User: The target is a DUF385 domain-containing protein from Myxococcia: MDADWIMTRLNPLVTLVLRSPLHFPLSLGLMLLTVTGRRSGRRYTIPVGYQRRGNCLLVLVSKARRKRWWRNYIDPGPVELRVRGRTVCGEARCVPCGGKEFREAFESTFQRQPGLGRQFGISYDRRAGLTGEQLKKIAEDGAVVKITLAPAPPHGR

The starting design is an 86-residue minibinder: QKPFSFFSPYAPLMLMLLALLKDQGDDEEYKKIEKEFYKFAKENGLDPKFAKELMEIVPRSKNPAEAFKELNKAYMKEYKKEEAAQ

Modelled complex:
């Protein structure tokens, strides 16, 4: 199974569904992320997979060298999200590549979804966990964006 | 416990694609995606009874919009079972 071609083929429909009352069940694992490009100033919206970690969301970026959106968050910056039918704001930042936080983001995700390792060029074994060689391979073309969700606005705002 | 594939968006994405392919009459591509769905379900531990229930929705639906509504209902019902079990 190669999920990337499915997502690419269906992106406009996915965006439509995620904005609609019929967003569930796609919204369990997909959200809309609106970025303001640093160079262009243009706002653009993309569907991305995500993992919830308390008040934070993790976005694991496969084929990261071919994608530009996550580079906007090398320095922390604002992001607007459509998550499970709700529009929320947050602050996004890239997690430093290859470090402990980077490894923990992939490890915790692959423990829940070992098949996702194939999108990052590895065969994940739950018992063994991520090896150093696998982490190195992921780091060659993977990125992690961590989004801290904004608190709910005050009353009447 | 819900299998991890329940939370993956790929199962509902494949089912949405199947609904569109059925509506377009693309039988060859429909069969290819159908095989991919069952392969995904098996490899990722989606409950076989639930996978079968999901796959029965598409051919019985009049159009993609009805298929999407029925898929939403089936997932919501299954999700509520998990909440009640907590």
């Amino acid at each position: 199974m190669d999920a990337d071609w499915i997502m690419t083929r269906l992106n406009p429909l996915v965006t439509l569904v995620l904005r609609s009352p019929l967003h569930f069940p796609l919204s369990l694992g997909l959200m809309l992320l609106t970025v303001t490009g640093r160079r262009s100033g243009r706002r653009y919206t993309i569907p991305v997979g995500y993992q919830r970690r308390g008040n934070c969301l993790l976005v694991l970026v496969s084929k990261a060298r071919r994608k530009r959106w996550w580079r906007n968050y090398i320095d922390p910056g604002p992001v607007e999200l459509r998550v499970r039918g709700r529009t929320v704001c947050g602050e996004a930042r890239c997690v430093p590549c290859g470090g402990k936080e980077f490894r923990e983001a992939f490890e915790s995700t692959f423990q829940r979804q070992p098949g996702l390792g194939r999108q990052f060029g590895i065969s994940y074994d739950r018992r063994a966990g991520l090896t150093g060689e696998q982490l190195k391979k992921i780091a060659e073309d993977g990125a992690v964006v961590k989004i801290t969700l904004a608190p709910a606005p005050p009353h009447g705002r | 416990q819900k299998p991890f594939s329940f939370f993956s968006p790929y199962a509902p994405l494949m089912l949405m694609l199947l609904a569109l392919l059925k509506d377009q009459g693309d039988d060859e591509e429909y069969k290819k995606i159908e095989k991919e769905f069952y392969k995904f379900a098996k490899e990722n531990g989606l409950d076989p009874k639930f996978a079968k229930e999901l796959m029965e929705i598409v051919p019985r639906s009049k159009n993609p919009a009805e298929a999407f509504k029925e898929l939403n209902k089936a997932y919501m019902k299954e999700y509520k079972k998990e909440e009640a079990a907590q």

Where do they meet?

Advisor: At a largely helical, hydrophobic patch of the target. The binder's helix 1 lies against target A3, L10, L13, V17, P25, L26, G29 and L30. Its helix 4 covers target L22, F24 and P25, and its opening loop reaches target L28, R112 and Q113. All structures and binding effects here, however plausible, are computed rather than measured.

User: Does F7Y together with P64L compromise recognition of the target?

Advisor: No, predicted recognition improves, and this variant becomes the running best. In the binder's loop, Y7 rests on target L28 as F7 did. In helix 4, L64 grazes target L13, where proline had no lasting contact. Binder S8 also gains a hydrogen bond to target Q113, while binder L13 and M16 reach target L30 and V14, respectively. Neither swap can be credited alone.

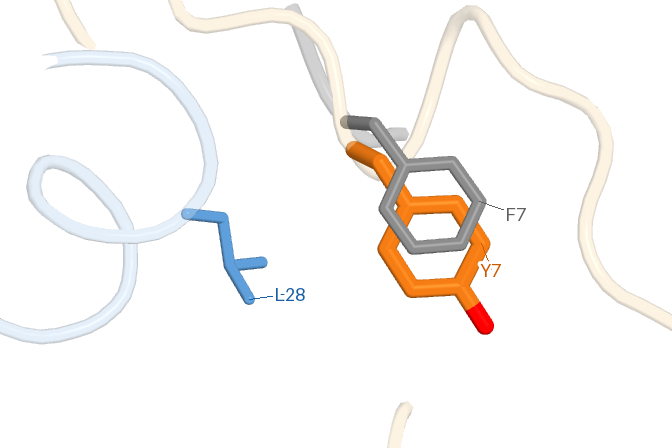
F7Y beside target L28, with the old side chain gray, the new one orange and target residues blue. In every panel, a dashed line is a polar contact in that particular model; the text counts only contacts that most of the models share.

User: Would the E29Q variant hurt the binder's grip?

Advisor: No, binding is expected to hold steady, and the running best stays. E29, in helix 2, only brushes target M1 and W5, and glutamine makes no stable contact. The charge seems to matter little in this design.

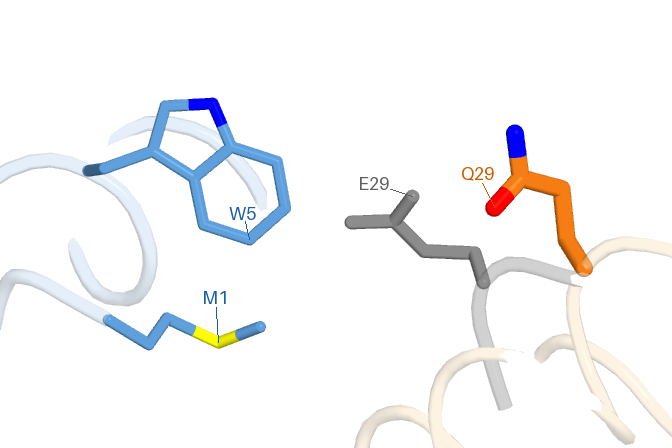
E29Q with target M1 and W5.

User: Could N72Y give the binder a tighter hold?

Advisor: No, the predicted hold is far looser. N72, in helix 4, sits against target L22 and hydrogen-bonds to the backbone of target F24. The variant has no reliable modelled pose, so its contacts are unknown. A bulky ring probably cannot replace a small amide so close to the target's backbone.

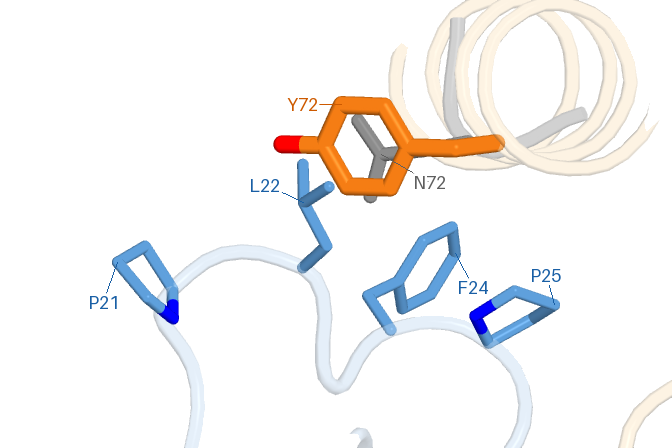
N72Y with target P21, L22, F24 and P25.

User: Does I33V compromise recognition?

Advisor: No, predicted recognition is essentially unaffected, and I33 stays. This helix 2 residue leans on target M1, which the shorter valine scarcely reaches. The binder's S8 hydrogen bond to target Q113 and E43 salt bridge to target R118 also go, suggesting that neither is essential.

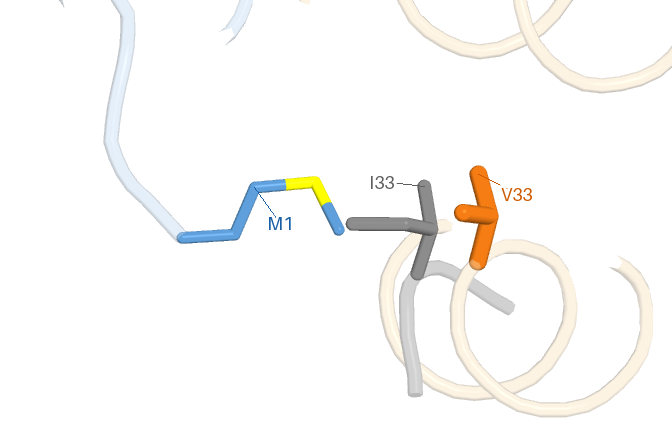
I33V with target M1.

User: Would F6N hurt the grip?

Advisor: No, it improves the modelled grip and joins the running best. F6, in the loop, only skims target L28, and asparagine has no steady partner. Nearby, binder F4 gains target L28 and binder Y7 hydrogen-bonds to the backbone of target P25, though contacts with target R112, Q113 and G29 are lost. Shedding an underused ring may let the loop settle better.

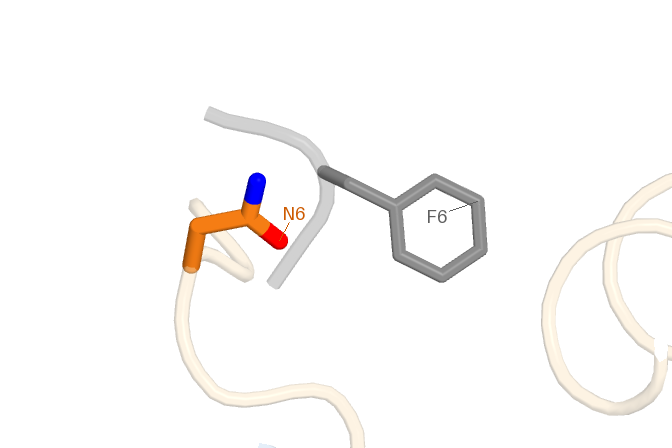
F6N, with the old binder laid onto the new pose and no target residue near enough to draw.

User: Could L20I with I33K tighten the hold?

Advisor: No, the computed hold is much looser. Binder position 20, in helix 1, still meets target L13, and position 33 still meets target M1, so the contacts don't explain the drop. Isoleucine's branching may suit the helix poorly, or lysine may bring charge into a greasy spot, but the two effects can't be separated.

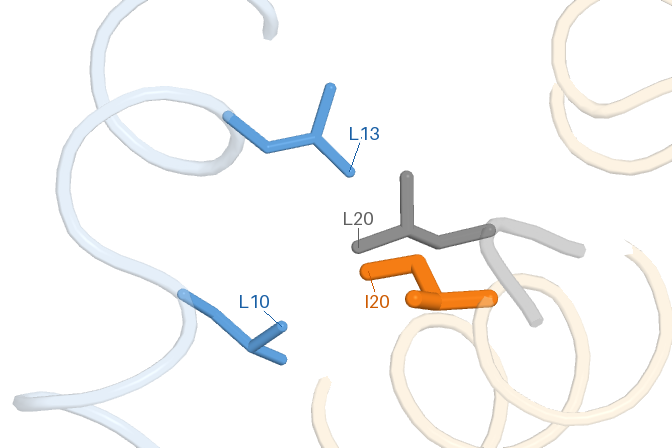
L20I with target L10 and L13.

User: Does K32E compromise recognition?

Advisor: No, recognition is predicted to improve, and the swap is carried forward. Neither side chain at this helix 2 position steadily touches the target. However, binder E29 gains a salt bridge to target R9, and binder P9 regains target G29. Reversing the charge plausibly makes this part of the helix more welcoming to that arginine.

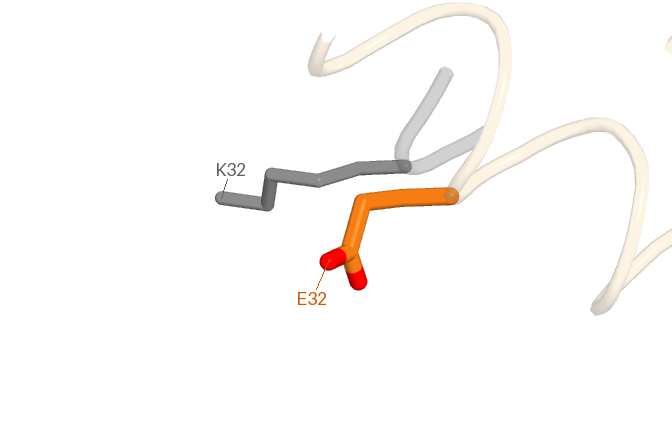
K32E, with no target residue near enough to draw.

User: Would Y7L hurt the grip?

Advisor: Yes, it greatly weakens predicted binding. Binder Y7 lies across target P25, L28 and G29, hydrogen-bonds to the backbone of P25, and bonds through its own backbone to target Q113. Leucine keeps none of this, so hydrophobicity alone appears insufficient here.

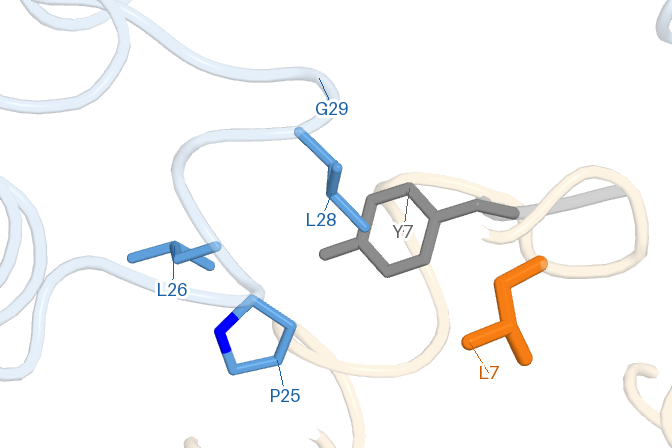
Y7L with target P25, L26, L28 and G29.

User: Could M14L give a tighter hold?

Advisor: Yes, the modelled hold is tighter, making this the running best. The helix 1 side chain trades target M1 for I6. Binder L17 also gains target I6, and binder Y10 picks up target M1 and W5. Leucine, less flexible than methionine, may seat the helix more snugly against the target's first helix.

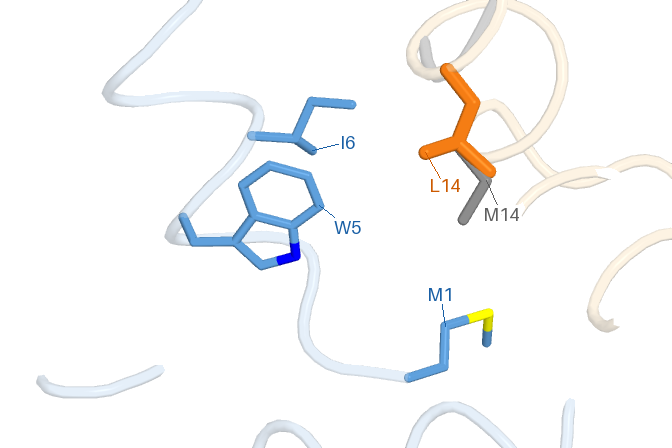
M14L with target M1, W5 and I6.

User: Does F40I compromise recognition?

Advisor: Yes, predicted recognition suffers. F40, in helix 2, rests on target M1, whereas isoleucine only grazes target R118. Binder Y10 loses target M1 and W5, and binder L17 loses target I6, although binder E43 gains a salt bridge to target R118. The smaller, branched side chain may support its neighbours less well.

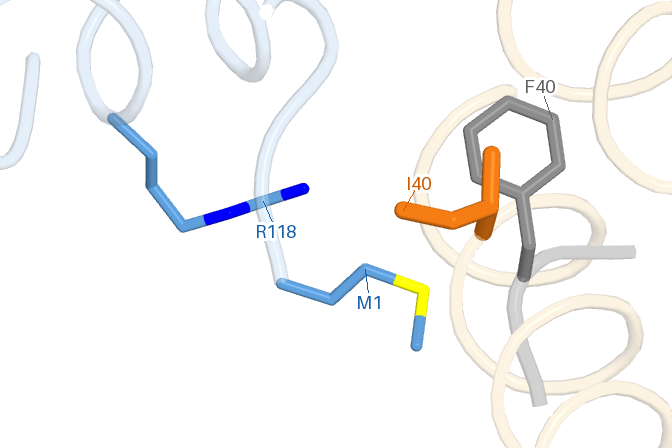
F40I with target M1 and R118.

User: Would Y7S hurt the grip?

Advisor: Yes, binding is expected to weaken. Binder Y7 now hydrogen-bonds to the backbones of target P25 and L26 while pressing on P25 and L28. Serine retains only the L28 contact. It has a hydroxyl too, but presumably lacks the reach.

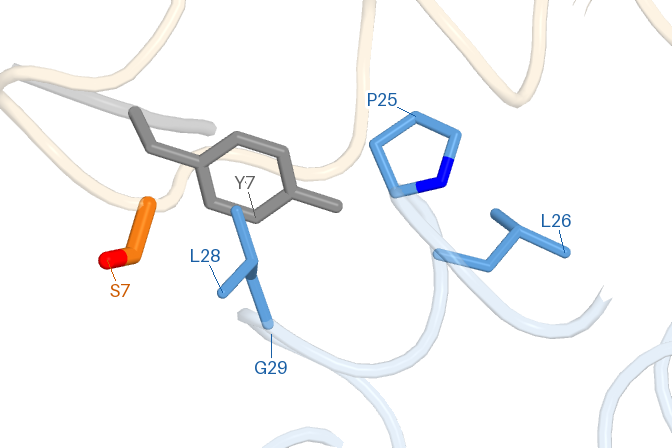
Y7S with target P25, L26, L28 and G29.

User: Could L13W in the binder tighten the hold?

Advisor: No, the predicted hold is far looser. Binder L13, in helix 1, nestles among target I6, M7, L26 and L30. Tryptophan keeps only M7 and L30, and binder F4 and Y10 lose contacts too. The large ring probably doesn't fit this hydrophobic hollow.

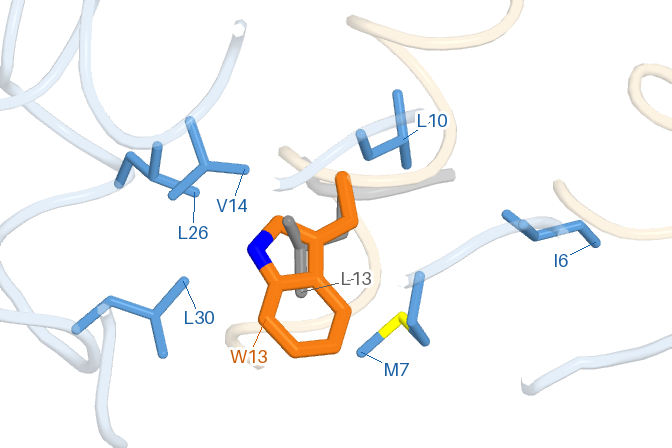
L13W with target I6, M7, L10, V14, L26 and L30.

User: Does L13R at the same position compromise recognition?

Advisor: Yes, modelled recognition is compromised, though less than with tryptophan. Arginine touches target M7, V14 and L30 but gives up I6 and L26. Its flexible chain may adapt better than a rigid ring, while its charge is likely a poor match for these nonpolar surroundings.

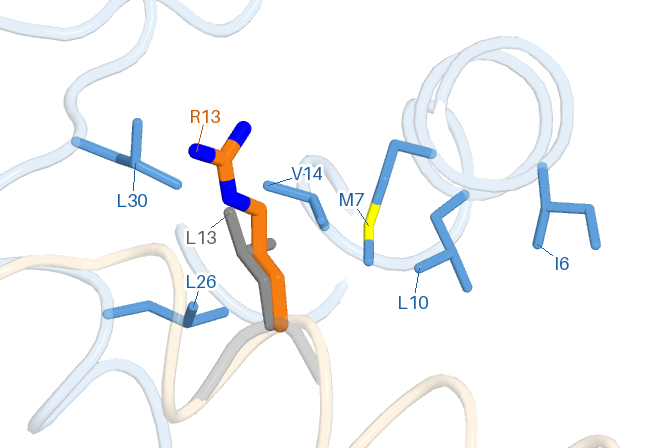
L13R with target I6, M7, L10, V14, L26 and L30.

User: Would Y7R hurt the grip?

Advisor: Yes, predicted binding falls sharply. Arginine loses tyrosine's hydrogen bonds to the target backbone and merely brushes target L28, G29 and Q113. Binder F4 also comes away from target F24 and L28. Length and hydrogen-bond donors apparently can't stand in for a ring carrying a hydroxyl.

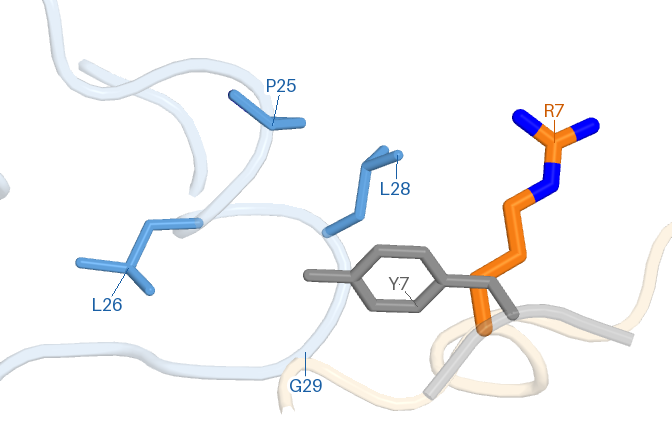
Y7R with target P25, L26, L28 and G29.

User: Could F40Y give a tighter hold?

Advisor: No, the computed hold stays similar, and F40 remains. Tyrosine loses the contact with target M1 at no evident cost, so that loss alone is unlikely to explain F40I. An aromatic ring here may matter more for the binder's own packing.

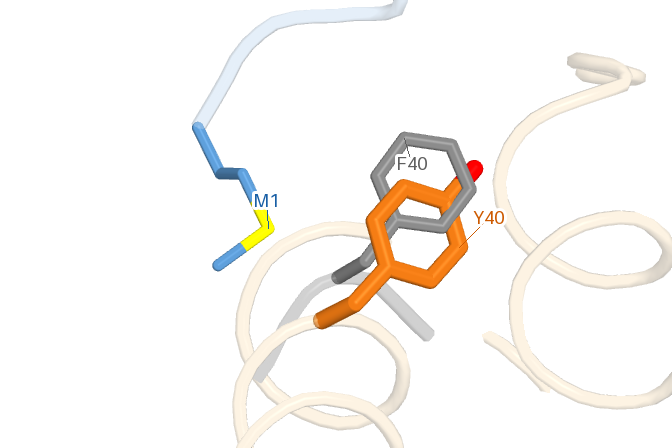
F40Y with target M1.

User: Which design is best overall?

Advisor: The one carrying F6N, F7Y, M14L, K32E and P64L, which is predicted to bind far better than the start, with a confidently modelled interface: QKPFSNYSPYAPLLLMLLALLKDQGDDEEYKEIEKEFYKFAKENGLDPKFAKELMEIVPRSKNLAEAFKELNKAYMKEYKKEEAAQ

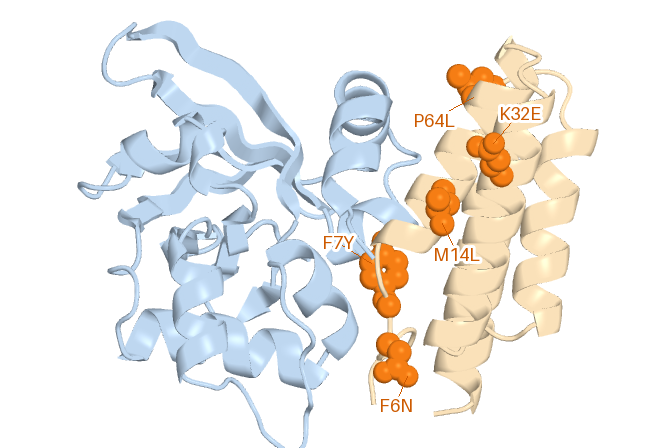
The whole final complex, with the target pale blue, the binder pale orange and side chains that differ from the start as orange spheres.

User: What does this target want from a binder?

Advisor: The predictions favor a closely fitted hydrophobic face with hydrogen bonds to the target's backbone. On binder helix 1, that means leucine at 13 and 14, with Y10, M16 and L17 lining the target's first helix. Binder Y75, M76 and Y79 cover target F24, though no variant probes them.

The favored polar anchors are binder Y7, bonding to the backbones of target P25 and L26, and binder N72, bonding to that of target F24. On helix 2, the predictions favor an acidic residue at 32, near the salt bridge from binder E29 to target R9, and an aromatic ring at 40. Loop position 6 does better with asparagine than phenylalanine.

They disfavor bulk or positive charge at binder 13, a large ring at 72, isoleucine at 40, the pairing of L20I with I33K, and leucine, serine or arginine in place of Y7.